The nanobody covered a largely helical surface of a DUF7018 domain-containing protein from Bacillus, where two stretches distant in sequence presented hydrophobic, polar and charged side chains beside a loop. Nothing was measured experimentally, and all structures and binding effects were computed.

Target sequence: MNAKKLVIFVLPIMLLGGCGTDSTDKVEKKLGSKIESKEEKTVNSTRKLKVEEYAPALIEPMTDATKIFTDIENLLKTDKPYEEFKADHQVMVTSLNKDFKKIKEINPPNEFVEEQKQMVKVMETYEEACRLQTEAFSEKNKEKMELSKQKMYEAGKLSKEITTRIGDRLGEMERQGKG

Starting nanobody: DVQLVESGGGLVQAGGSLRVSCAASGRTSSINTMGWFRQAPGKEREFVAAINTLVDITYYADSVKGRFTISRDSAKNTVYLQMNSLKPEDTAVYYCAADRNIVIPGLLQAEDISYWGQGTQVTVSS

Here is the predicted structure of the unmutated complex.
Amino acid sequence: MNAKKLVIFVLPIMLLGGCGTDSTDKVEKKLGSKIESKEEKTVNSTRKLKVEEYAPALIEPMTDATKIFTDIENLLKTDKPYEEFKADHQVMVTSLNKDFKKIKEINPPNEFVEEQKQMVKVMETYEEACRLQTEAFSEKNKEKMELSKQKMYEAGKLSKEITTRIGDRLGEMERQGKG
Amino acid sequence: DVQLVESGGGLVQAGGSLRVSCAASGRTSSINTMGWFRQAPGKEREFVAAINTLVDITYYADSVKGRFTISRDSAKNTVYLQMNSLKPEDTAVYYCAADRNIVIPGLLQAEDISYWGQGTQVTVSS
């Protein structure tokens, strides 16, 4: 299956935010280098988040995933046989799955339990789409590739709706505090 | 509603620097990301840089990474784009963008952005 033809059909919504970011170094450096890194008192990934912590917890891994999706898209544009980029593609998918796991493991505040449930389903759909893409390349299977693209699109659309709703609800909460 | 007003555009020689600003006013509580797109003649509007107003996490298009820096002044609801090492291909109308989404709409279709400014011309002569 020609990689160039597949690139046209990989348009996850998070690709549209795919840019390098340097801000995570600032946050990690301050948290990680503060003496509090005394034995990494168990990362807060399983602790129930406060309302103000939820959006930040999503932004970092989602941004990272978007960058990796962009890298995959660029790799696929080379119009080369899968055998020539298979190893790189597998590393990228592995990295994506780590980001999806971080998102699924978020313990949301009460205010965002429903959004988190939906986000977990989005991540599971992306995981399936990545598996289908890998299989489609290995098997030269057009049907699996089409299904992968469909799932990427569905996951991206729902992801955008959820992250927009989180933003709207944060704005509403701020306005209610005013009166 | 939300109004975005850009300023700071102009003419600069290649290798030079320029800083553009975008001030947001109105219902700014509905803004969770702010950033910049640009449009060169005959091209589609493209993402340049964005910053999340909930955290200070920034995003850059590959074509400007290392040369451009986005920042904000939360007290003034203003974002800045410091453009260094400018090249003739950076010539474009630069549009301020603001969005409700907590994730940057950097590669989203322009039609998905909630608010746009009027644009400011940046011209880089060689």

Residues are numbered sequentially along each chain, not by an antibody scheme. Each trial mutated the parent sequence, meaning the best binder so far. Mutated residues are always the binder's, and their contact partners the target's.

## Trial 1

In T58H/I102H/I104T/L107I, only I102 of CDR3 had steady contacts, with target A55, T163 and I166. These mutations left a far weaker predicted binder. No reliable complex emerged, although a polar histidine plausibly suited this mostly hydrophobic patch poorly.

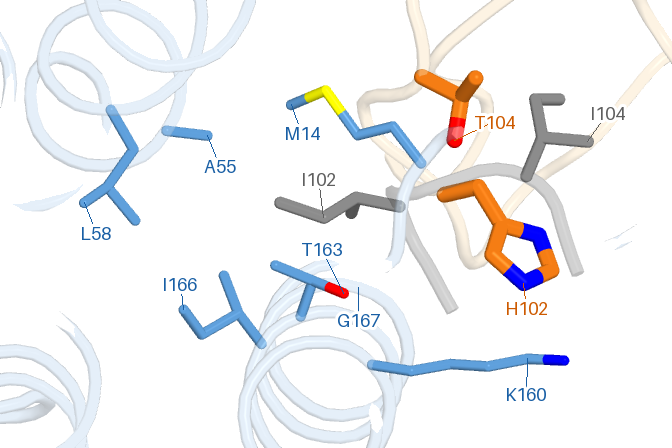
I102H and I104T near target A55, T163 and I166, with old side chains gray, new ones orange and target residues blue. Each close-up shows one of several predicted models, with close polar atoms joined by dashes; the text goes by what most predictions agree on, which may be fewer bonds.

## Trial 2

S29E/Y59I/R100Y/L108Y altered all three CDRs. S29 had grazed target G171, E174 and R175, Y59 lay against T63, R100 formed a salt bridge with D168, and L108 met L16. Binding was expected to be much weaker than the parent's. The variant could not be placed with confidence, so the cause remained unresolved.

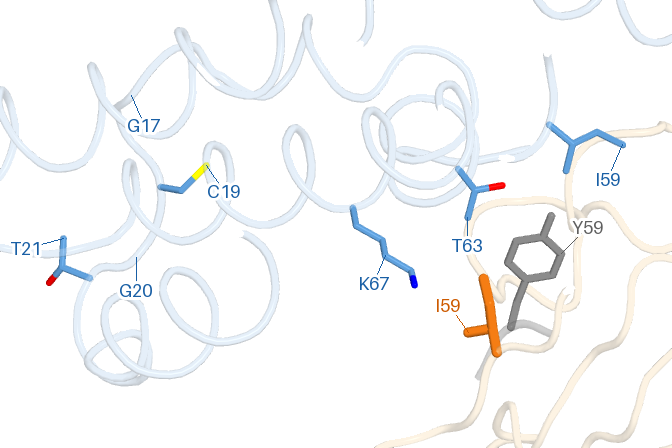
Y59I near target I59, T63 and K67.

## Trial 3

N32Q/V103M lengthened two side chains. N32 in CDR1 had hydrogen-bonded to the backbone of target G167, and V103 in CDR3 had rested on M62 and T163. The predicted outcome was a gain in binding, and both mutations were carried forward.

Q32 kept the hydrogen bond and also packed against G167, while M103 additionally reached I59. As the pose shifted, binder R27 and S30 engaged target R175. Longer side chains probably filled the interface better, though neither mutation was tested alone.

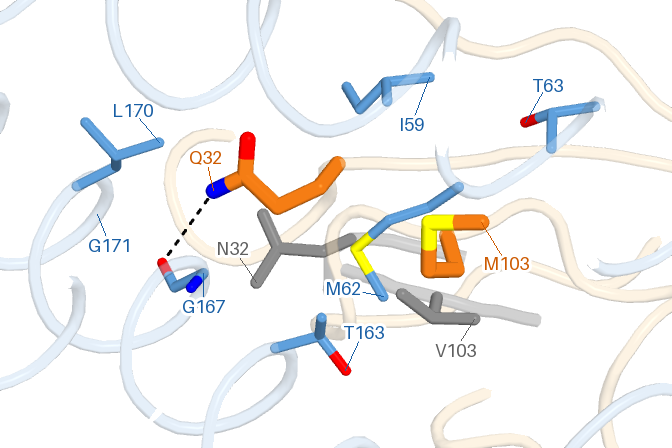
V103M and N32Q near target I59, M62, T163 and G167.

## Trial 4

N52H/R100K/N101G/M103A changed CDR2's N52, which brushed target I59, and three CDR3 residues. R100 had paired with D168, N101 had hydrogen-bonded to T163 and T164, and M103 had covered I59, M62 and T163. The variant was predicted to come out far behind the parent.

In a different pose, H52 met I59 and K100 retained the salt bridge, but G101 lost the hydrogen bonds and A103 had no stable partner. Truncating those two side chains was the likeliest cause.

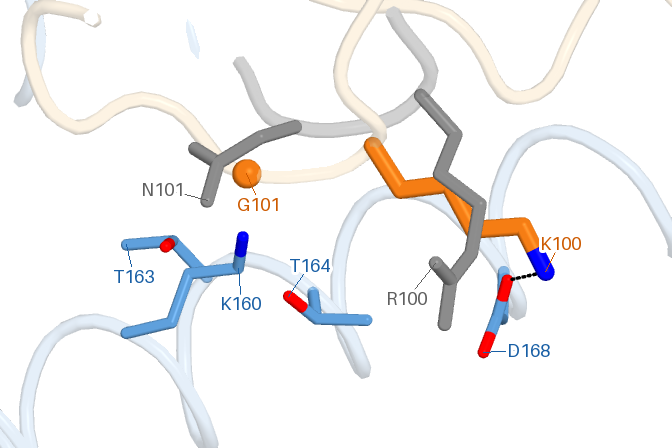
R100K and N101G near target T163, T164 and D168.

## Trial 5

Before L54P/L107R/L108V/D112E, the three leucines had contacted target I59, T66 and K160, respectively, and D112 had formed a salt bridge with K160. Modelled binding trailed the parent's by a wide margin.

E112 preserved the bridge, but P54 lost contact, R107 only skimmed E73 and V108 scarcely reached K160. The pose moved, and CDR1 lost contacts with target E174 and R175. The combined loss of packing probably outweighed the retained charge pair.

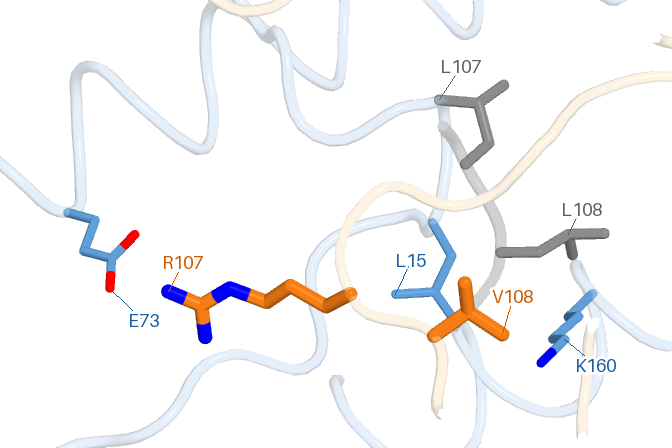
L107R and L108V near target E73 and K160, with the old binder laid onto the new pose.

## Trial 6

In R27E/Y59L/R100T/G106T, R27 had lain against the like-charged target R175, Y59 had grazed D25, T63 and K67, R100 had engaged T164 and D168, and G106 had no steady partner. With these substitutions, the nanobody was predicted to bind much like the parent, which was retained.

The pose shifted, and of the new residues only T100 held a contact, a hydrogen bond to D168. The salt bridge thus appeared dispensable here, although relief of repulsion with R175 may have offset its loss.

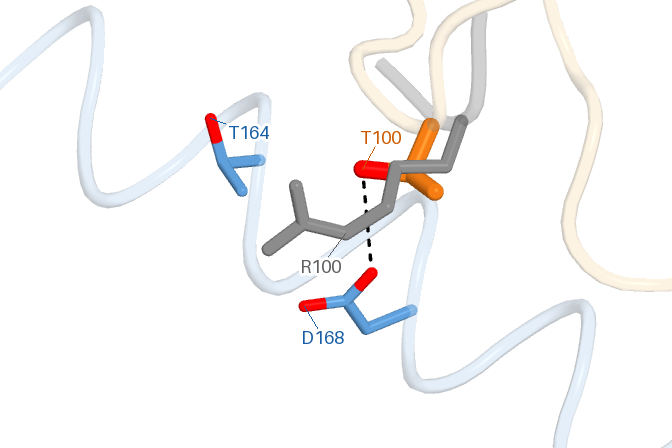
R100T near target T164 and D168.

## Trial 7

R100Y/L107D replaced two CDR3 residues, R100 on target T164 and D168, and L107 on T66. Expected binding was far weaker than the parent's. No dependable pose was found, as with the earlier R100Y variant. A bulky ring may have fitted poorly where threonine was tolerated, but the new charge at 107 could also have contributed.

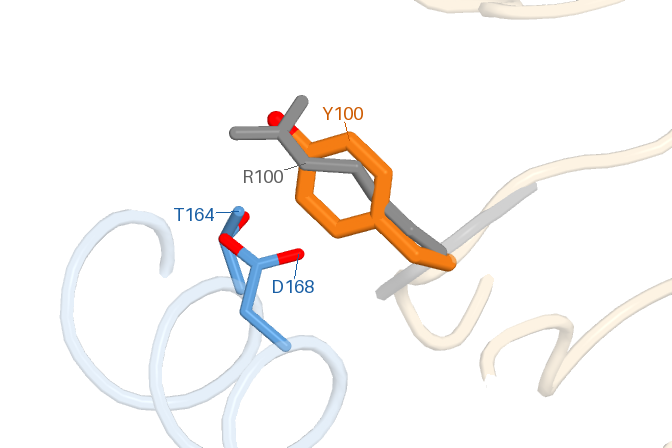
R100Y near target T164 and D168, with the variant laid onto the parent's pose.

## Trial 8

N52Q/Y59W/G106A/L108R concerned N52, lightly touching target I59, and Y59, lightly touching D25, T63 and K67. G106 lacked steady contacts, and L108 rested on K160. The computed result was improved binding, and this variant became the parent.

In a shifted pose, Q52 packed against I59 and W59 against T63, while A106 and R108 merely brushed C19 and K160. Binder V55 lost I59. The larger CDR2 side chains plausibly covered the helix better, though their separate effects were unknown.

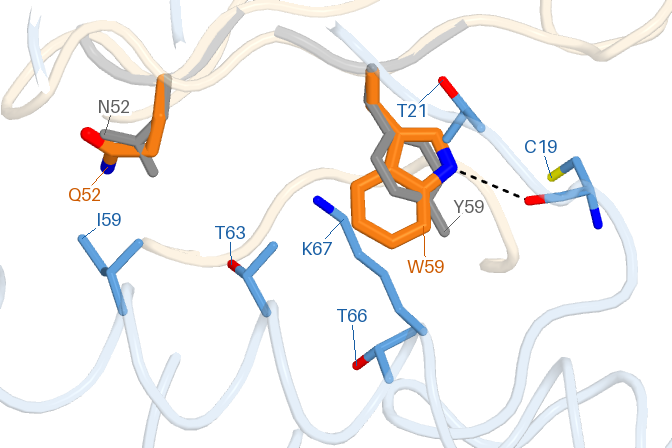
Y59W and N52Q near target I59, T63 and K67, with the old binder laid onto the new pose.

## Trial 9

In V55T/P105T/Q109N/I113P, V55 of CDR2 had contacted target P56. In CDR3, Q109 had grazed L11, while P105 and I113 had no stable partners. The variant was predicted to finish ahead of the parent, and all four mutations were kept.

T55 met both P56 and I59, and T105 packed against L16 and T66. N109 brushed I13 and L16, and P113 remained unengaged. The threonines' added packing may have outweighed binder I102's loss of its A55 contact and its backbone hydrogen bond with T163.

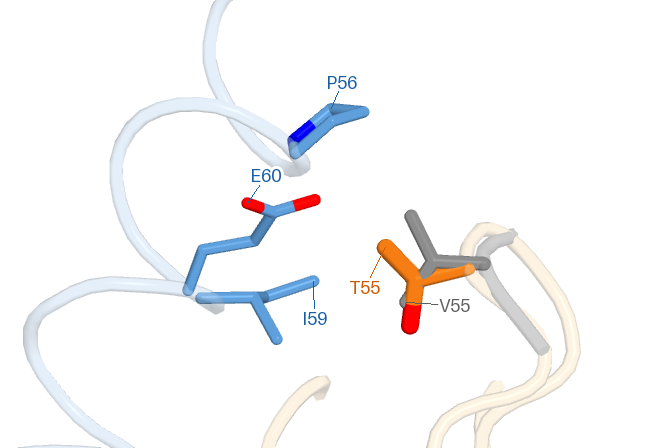
V55T near target P56, I59 and E60.

## Trial 10

L54S/W59Y/M103A/S114D shortened W59, which by now covered target T63, T66 and K67, and M103, which spanned I59, M62 and T163. L54 had only peripheral contacts, and S114 no steady ones. Predicted binding fell well short of the parent's.

The pose shifted, leaving Y59 and D114 without partners, A103 with only T163, and S54 skimming P56 and I59. Removing two large side chains from the same helix probably accounted for much of the decline.

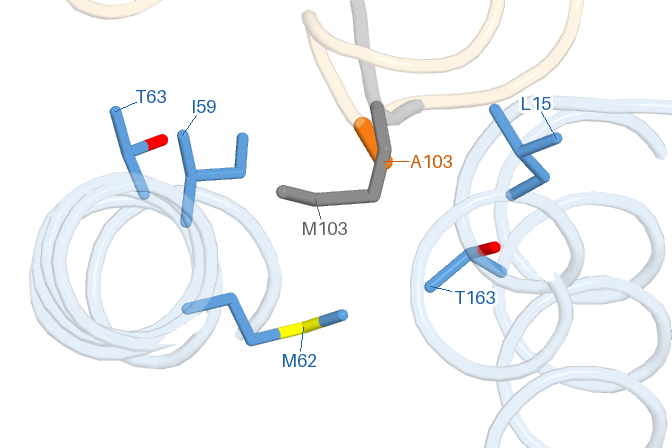
M103A near target I59, M62 and T163.

## Trial 11

In S29D/N101L/T105S/A110S, S29 had engaged target E174 and R175, T105 had met L16 and T66, and A110 had no steady contact. N101 had hydrogen-bonded to T163, T164 and the K160 backbone. The mutations gave a much weaker binder in the prediction.

No trustworthy pose resulted. Leucine, like glycine earlier, could not supply asparagine's side-chain hydrogen bonds, a plausible but unisolated explanation.

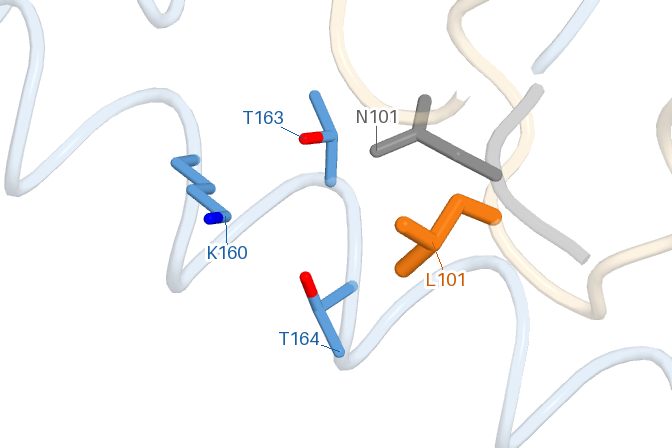
N101L near target K160, T163 and T164.

## Trial 12

S30V/L54F/T55Y/T105Y enlarged four residues. S30 had hydrogen-bonded to target R175, L54 had grazed A55, I59 and L170, T55 had covered P56 and I59, and T105 had met L16 and T66. Binding was expected to lie far below the parent's.

Y55 kept P56 and hydrogen-bonded to the E52 backbone, but V30 and Y105 made only glancing contacts and F54 none that persisted. The rings may have forced the accompanying shift in pose, which loosened packing on target T66, D168 and E174.

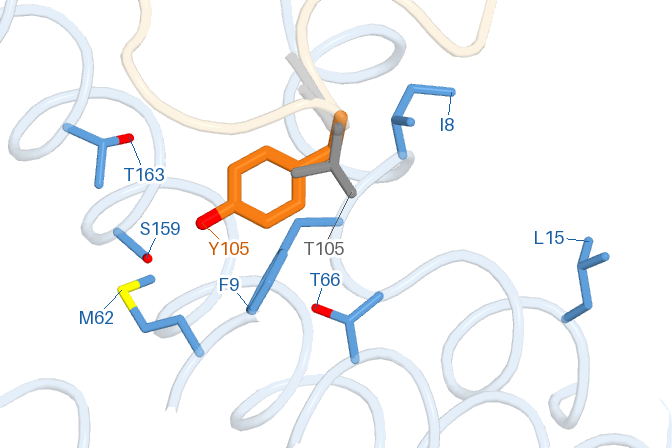
T105Y near target M62, T66, S159 and T163.

## Trial 13

Q32N/D99N/M103A/A110G altered Q32, on target G167, and M103, on I59, M62 and T163, together with two residues lacking steady contacts. The predicted outcome was a large loss of binding.

The nanobody adopted another pose, in which none of the four held a contact. Since N32 had served in the starting design, M103A seemed the likelier cause, although D99N might have disturbed CDR3 itself.

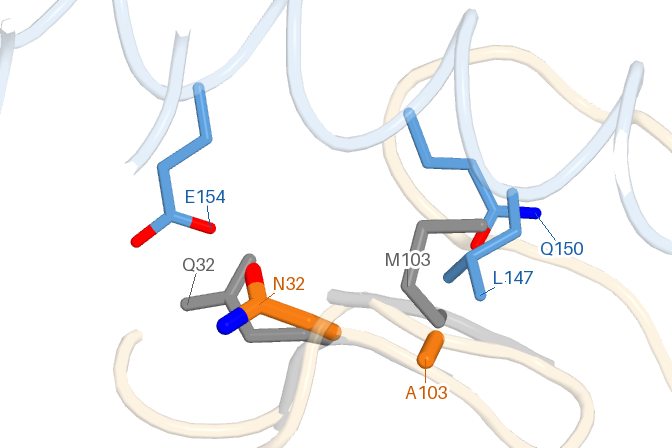
M103A and Q32N with target L147, Q150 and E154, the old binder laid onto the new pose.

## Trial 14

S29F/T105V replaced S29, which touched target E174 and hydrogen-bonded to R175, and T105, which lay on L16 and T66. The variant was predicted to come out level with the parent and was not adopted.

F29 spread over G171, E174 and R175, V105 kept only T66, and binder M103 gained T63. The new packing may have balanced the loss of hydrogen bonds from binder positions 29 and 30 to R175.

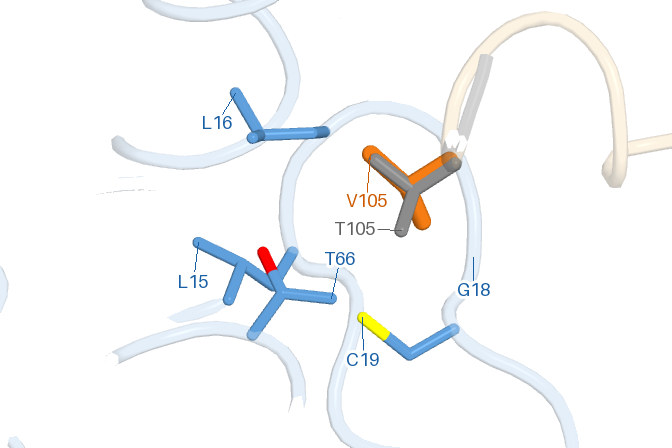
T105V near target L16 and T66.

## Trial 15

In Q52M/M103Y/T105I/A106V, Q52 had contacted target I59, M103 had spanned I59, M62 and T163, T105 had met L16 and T66, and A106 had brushed L16. Computed binding lagged far behind the parent's.

M52 added A55, I105 kept T66 and V106 reached K160. Y103 retained I59 and M62, gained T63 and hydrogen-bonded to T66, but left T163. Binder S29 lost E174 and R175 as the pose moved. The rigid ring may have displaced the nanobody, but the contacts alone did not explain so large a decline.

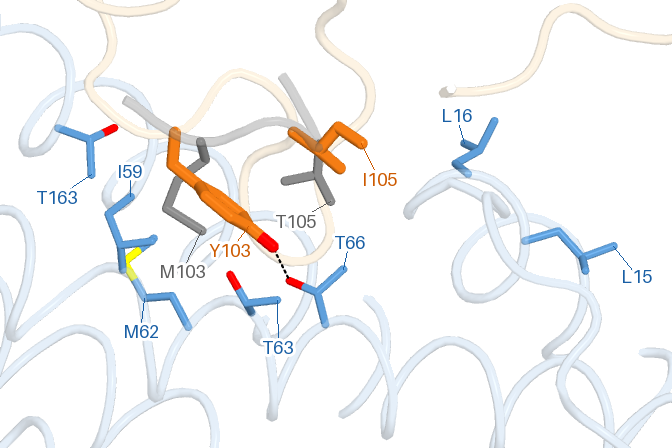
M103Y and T105I near target I59, M62, T63, T66 and T163.

## Requirements of the surface

The best design came from trial 9, combined the mutations of trials 3, 8 and 9, and was predicted to bind far better than the starting nanobody.

Final sequence: DVQLVESGGGLVQAGGSLRVSCAASGRTSSIQTMGWFRQAPGKEREFVAAIQTLTDITWYADSVKGRFTISRDSAKNTVYLQMNSLKPEDTAVYYCAADRNIMITALRNAEDPSYWGQGTQVTVSS

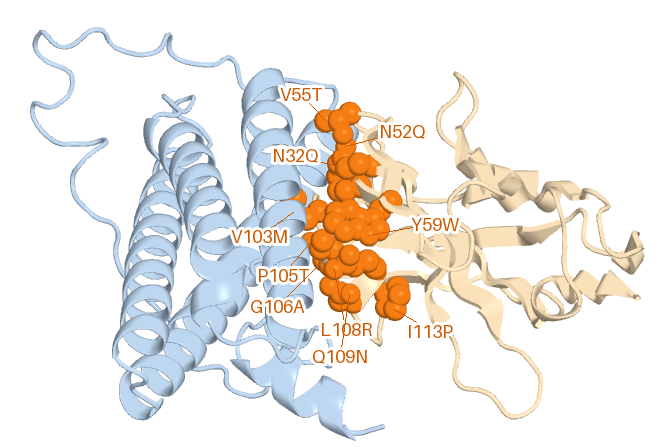
The final complex, with the target pale blue, the binder pale orange and side chains that differ from the start as orange spheres.

With the caveat that mutations were always tested in groups, the predictions favored a CDR3 core of hydrogen-bonding N101 against target K160, T163 and T164, aliphatic I102 against I59, T163 and I166, and long, flexible M103 across I59, M62 and T163. Around it, they favored binder Q32 on target G167, Q52 and T55 on I59, broad W59 over T63, T66 and K67, and compact threonine or valine at 105 on T66. Arginine or threonine at binder position 100 could engage target D168, and serine or phenylalanine at 29 could meet E174 and R175.

The predictions argued against variants that removed the amide at binder position 101, placed histidine at 102, shortened 103 to alanine, or introduced tyrosine at 100, 103 or 105.